User: The target is a putative bacterial tRNA (cytidine(34)-2'-O)-methyltransferase: MALHVALVEPQIPPNTGNIARLCAATGTPLHLVEPLGFSLDAPEVKRAGLDYWDAVDLWMHRDWHAFRDVVSRDRCLYFSAHAERSFWTAPYHDRAVLVFGNESDGLPDRIREKHADRLYRIPMLDTVRSLNLATAVGIVLYEALRQQGWGDGPPPHR

The starting design is a 72-residue minibinder: SNMGPLDYIDEYIEYGRNGNPSEKELKQYIAGAEKVMELIKEGKVELVPPGMAKALKNQYAEIKQQLKEVQQ

Where does it sit?

Advisor: A binder strand pairs with the target strand running through L58, W59, M60 and H61. The binder's first helix lies against the target's H4, V70 and R75, so the site combines exposed backbone, hydrophobic side chains and charge. Every structure and effect described here comes from a computational prediction, with nothing measured.

User: What does the swap I63V do in round one?

Advisor: It is predicted to strengthen binding greatly, and this variant becomes the parent sequence, on which further swaps are made. Position 63 is in the binder's third helix, and neither side chain keeps contact with the target.

The pose shifts, however. Binder N2 gains a hydrogen bond to target D74, and binder L6 trades target V71 for W59. Binder I9 leaves W59, and binder D7 loses its salt bridge to target R95. The smaller valine may alter how the binder's helices settle, but the contacts do not directly explain the gain.

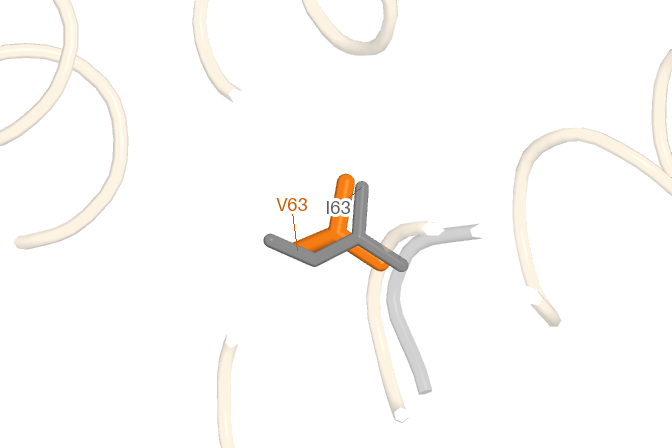
I63V is shown with the old binder laid onto the new pose, the old side chain gray and the new orange; target residues, blue in close-ups, are too distant to appear. Each close-up shows one of several predicted models, with close polar atoms joined by dashes; some don't hold up in repeat predictions, and the text doesn't count them.

User: What about D10G, in the first helix?

Advisor: Computed binding stays about level, so the parent sequence keeps D10. The aspartate touches target M1, hydrogen-bonds to H4 and forms a salt bridge with R75, while glycine only grazes M1. Binder D7 regains its bridge to target R95, which may offset the loss.

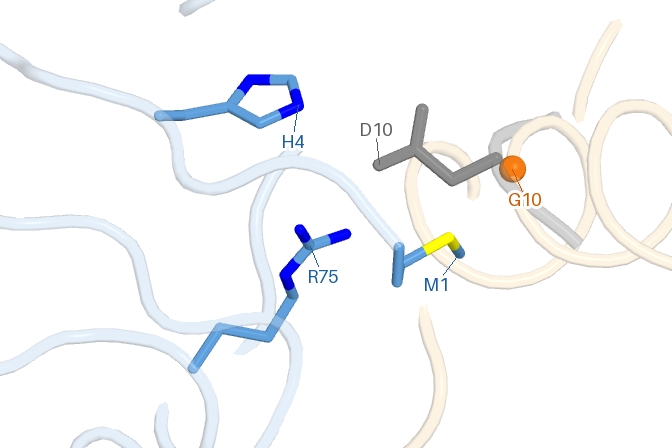
D10G is shown with target M1, H4 and R75.

User: And M52S, in the third helix?

Advisor: This swap is expected to hurt and is dropped. Methionine rests against target D57 and W59, whereas serine scarcely reaches D57 and loses W59. A long nonpolar side chain probably covers the tryptophan ring in a way a short hydroxyl group cannot.

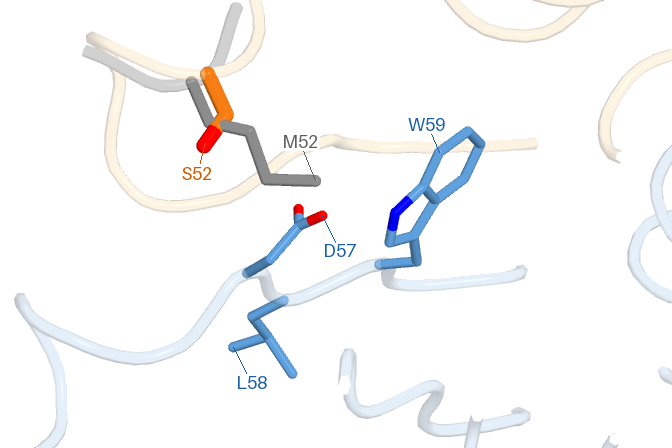
M52S is shown with target D57, L58 and W59.

User: How does G4S fare, in the opening loop?

Advisor: Computed binding goes down sharply, so G4 stays. Glycine only brushes target V70 and S72, while serine hydrogen-bonds to the V70 backbone and contacts V71 and S72. Elsewhere, binder N2 loses target D74 and binder V48 loses target M60. Making room for a side chain here may disturb the wider fit, despite the added local contacts.

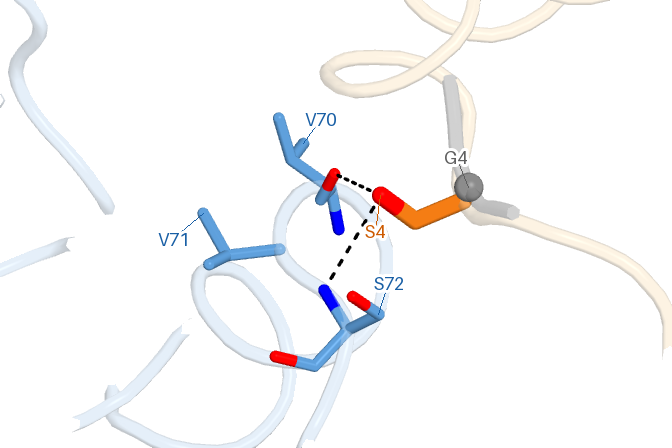
G4S is shown with target V70, V71 and S72.

User: What happens with D10E?

Advisor: It is predicted to strengthen binding, and the parent sequence now carries I63V/D10E. Glutamate keeps the same target partners: M1, the hydrogen bond to H4 and the salt bridge with R75. Binder P5 and K35 now meet target D69, and binder D7 bridges to target R95 again. The extra methylene may let the acid hold its partners while the helix sits more comfortably.

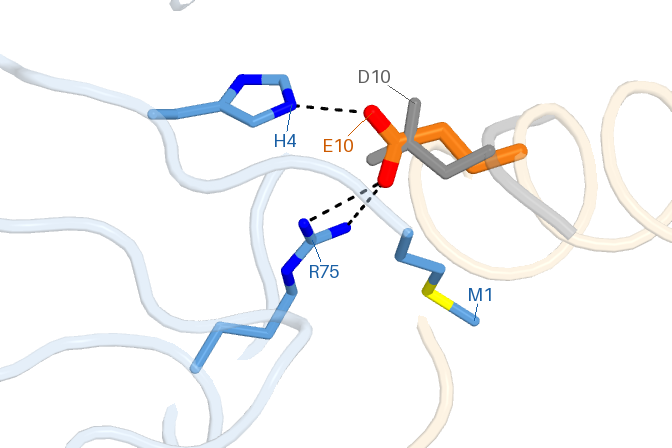
D10E is shown with target M1, H4 and R75.

User: What does V45W do in the binder's strand?

Advisor: It is expected to hurt badly and is set aside. Valine lies against target W59 and H61. With tryptophan, the binder has no reliable predicted placement, so there are no new contacts to interpret. The large ring system probably does not fit where the compact, strand-favoring valine does.

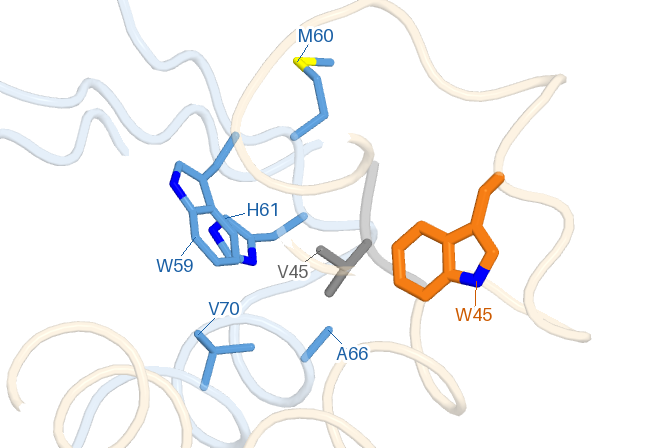
V45W is laid onto the earlier design's pose, with target W59, M60, H61, A66 and V70.

User: And M3K, in the opening loop?

Advisor: Predicted binding hardly changes, and M3 remains. Both side chains only skim target S72 and R95, which suggests that this position is too loosely engaged for the added charge to matter.

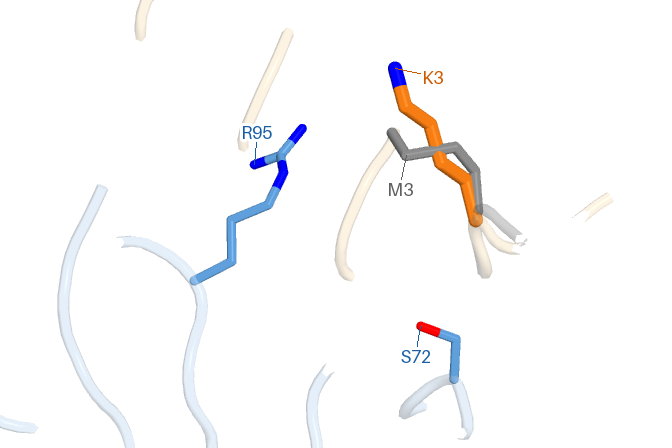
M3K is shown with target S72 and R95.

User: What about N2T, next door?

Advisor: Computed binding holds steady, and the swap is not kept. Asparagine hydrogen-bonds to target D74 and, through its backbone, to S72, while threonine has only a faint contact with either. A new salt bridge from binder E11 to target R95 may compensate, or these bonds near the chain's end may be worth little.

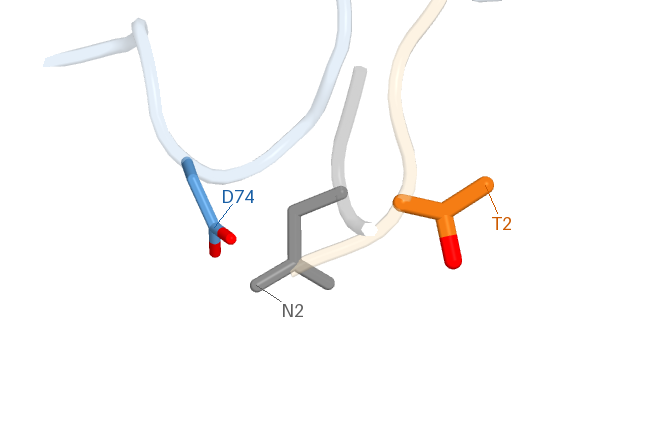
N2T is shown with target D74.

User: How does the round with K35R go?

Advisor: It is expected to make little difference, so K35 stays. In the binder's second helix, lysine leans on target D69, and arginine turns that contact into a salt bridge. Surface charge pairs compete with water, which may be why the new bridge brings no clear benefit.

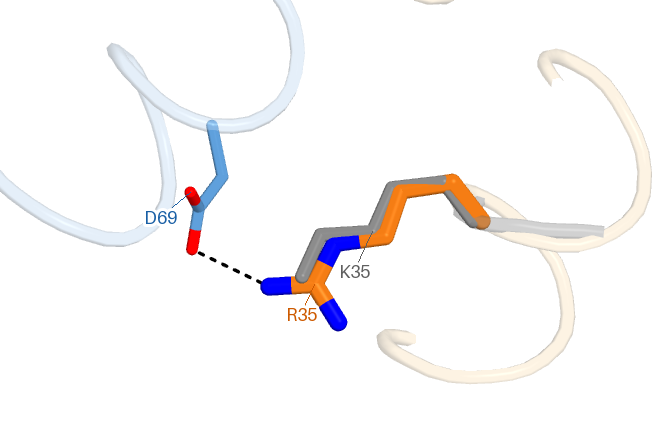
K35R is shown with target D69.

User: What comes of V45Y?

Advisor: Tyrosine is predicted to weaken binding severely, and the parent sequence keeps valine. Its fit against target W59 and H61 gives way to a complex too uncertain to describe. Both aromatic replacements behave alike, supporting the inference that space here is limited.

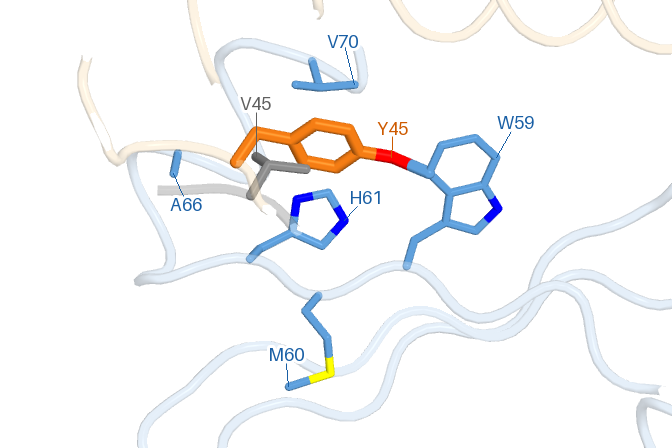
V45Y is shown with target W59, M60, H61, A66 and V70.

User: And G43W, in the loop before the strand?

Advisor: Computed binding goes down steeply, and the swap is discarded. Glycine makes only glancing contact with target R62, and the tryptophan variant cannot be placed with confidence. The loop may need a backbone shape that glycine allows, or it may lack room for the ring. This round cannot separate the two explanations.

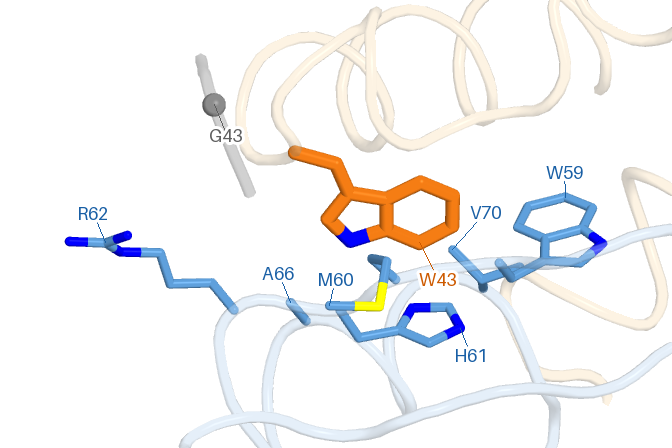
G43W is laid onto the earlier design's pose, with target residues including W59, H61 and R62.

User: What does E10Q do?

Advisor: It is expected to hurt, so E10 stays. Glutamine still touches target M1 and hydrogen-bonds to H4, but the salt bridge with R75 becomes a hydrogen bond from a neutral amide. Since the side chains are similar in size, charge probably matters at this length. Aspartate does about as well as glycine in the earlier parent sequence, so the benefit seems to need both reach and charge.

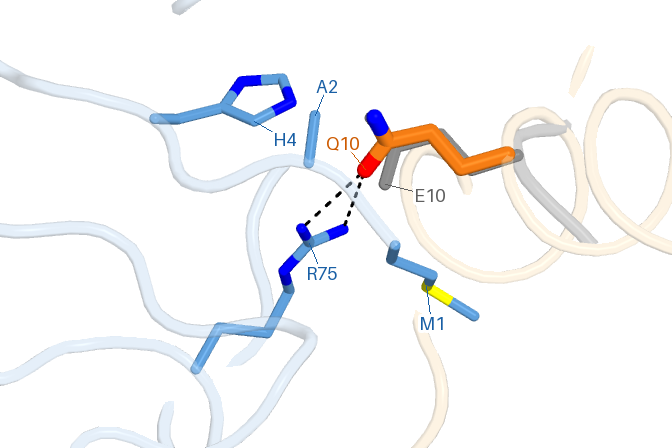
E10Q is shown with target M1, A2, H4 and R75.

User: How about P49K, in the loop after the strand?

Advisor: Predicted binding is much the same, and proline is retained. Proline sits against target L58. Lysine instead reaches target D54 and V56 and forms a salt bridge with D57, while binder P50 also meets D54. These gains may merely balance the loss of proline's rigidity and its L58 contact.

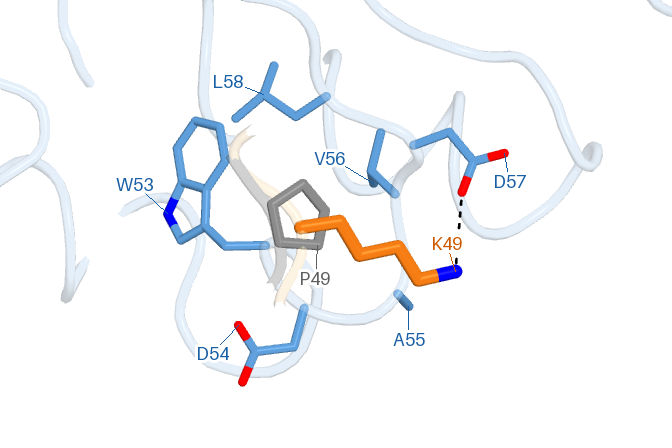
P49K is shown with the target stretch from W53 to L58.

User: And E46Q, within the strand?

Advisor: Computed binding is essentially unmoved, leaving E46 in place. Either residue makes a backbone hydrogen bond with the backbone of target M60. That pairing does not use the side chain, which likely explains why its charge can go.

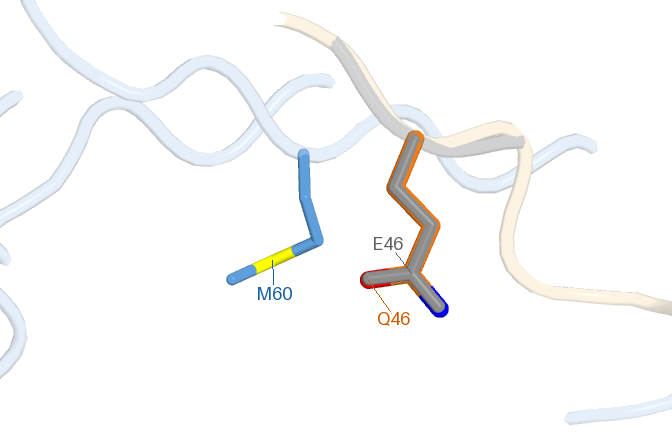
E46Q is shown with target M60.

User: What happens with P49N?

Advisor: It is expected neither to help nor to hurt, and is not carried forward. Asparagine exchanges proline's contact with target L58 for a hydrogen bond to the backbone of target D54. Proline, lysine and asparagine all fare similarly, so the position appears tolerant.

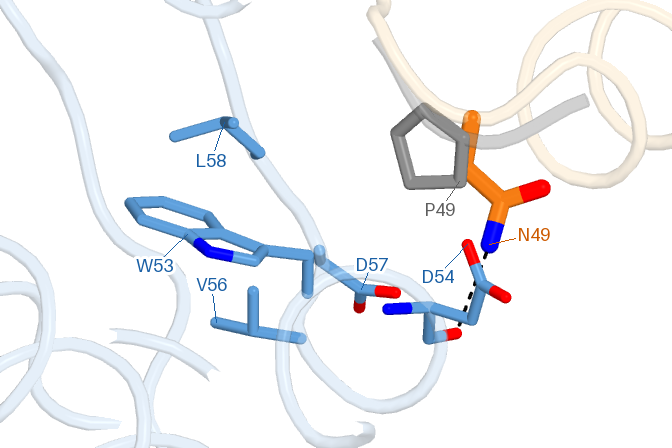
P49N is shown with target W53, D54, V56, D57 and L58.

User: What about L39A, in the second helix?

Advisor: No clear change in binding is predicted, and L39 stays. Leucine touches target D69, while alanine keeps no target contact, and binder K35 loses D69 too. Together with K35R, this suggests that the second helix gains little from that aspartate.

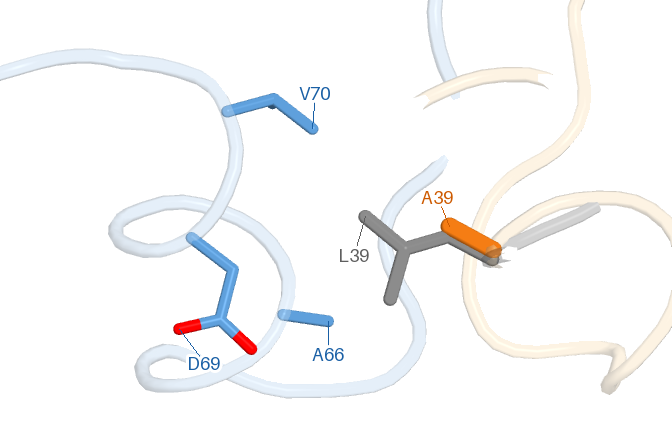
L39A is shown with target A66, D69 and V70.

User: How does E11M fare, in the first helix?

Advisor: Computed binding stays about where it is, as does the parent sequence. Methionine settles against target M1, which glutamate only brushes. Chain ends are often mobile, so a nonpolar contact there may offer little.

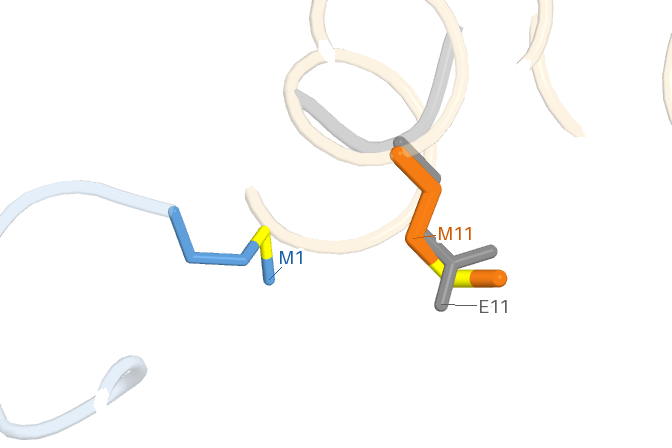
E11M is shown with target M1.

User: And D7G, in the same helix?

Advisor: The predicted effect is about neutral, and D7 is kept. Aspartate hydrogen-bonds to target S72 and forms salt bridges with R75 and R95, whereas glycine retains just a trace of contact with R75. Binder E11 takes over the R95 bridge, so neighboring acids may be able to cover for each other.

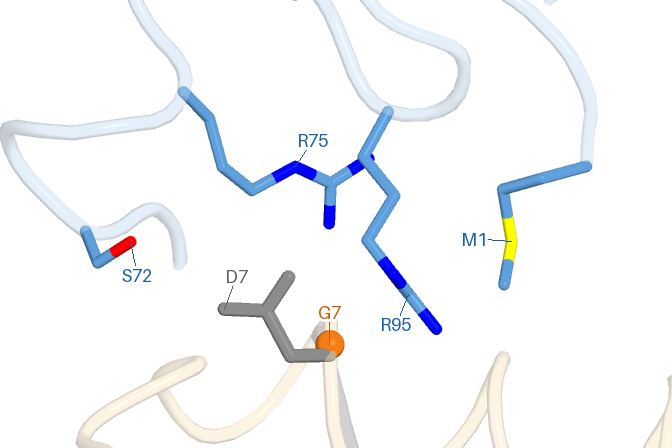
D7G is shown with target M1, S72, R75 and R95.

User: Which design comes out best overall?

Advisor: I63V/D10E, with computed binding far above that of the start: SNMGPLDYIEEYIEYGRNGNPSEKELKQYIAGAEKVMELIKEGKVELVPPGMAKALKNQYAEVKQQLKEVQQ

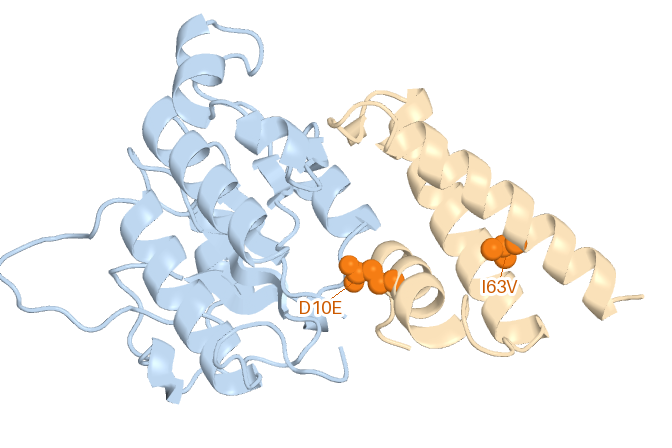
The final complex has the target in pale blue and the binder in pale orange, with the changed side chains V63 and E10 as orange spheres.

User: What does this target want from a binder?

Advisor: The predictions favor backbone pairing of binder K44, E46 and V48 with target R62, M60 and L58, alongside nonpolar cover for target W59 from binder L6, V36, V45, L47 and M52. Of those covering residues, only two are probed by swaps: position 45 favors compact valine over large aromatics, and position 52 favors methionine over serine.

They also favor glutamate at binder position 10, reaching target H4 and R75, and valine over isoleucine at position 63, away from the interface. Binder positions 2, 3, 7, 11, 35, 39, 46 and 49 tolerate the individual swaps tried, and extra contacts there bring no clear predicted gain.

The changes to avoid in the binder are aromatic bulk at 43 or 45, serine in place of G4 or M52, and a neutral amide in place of E10.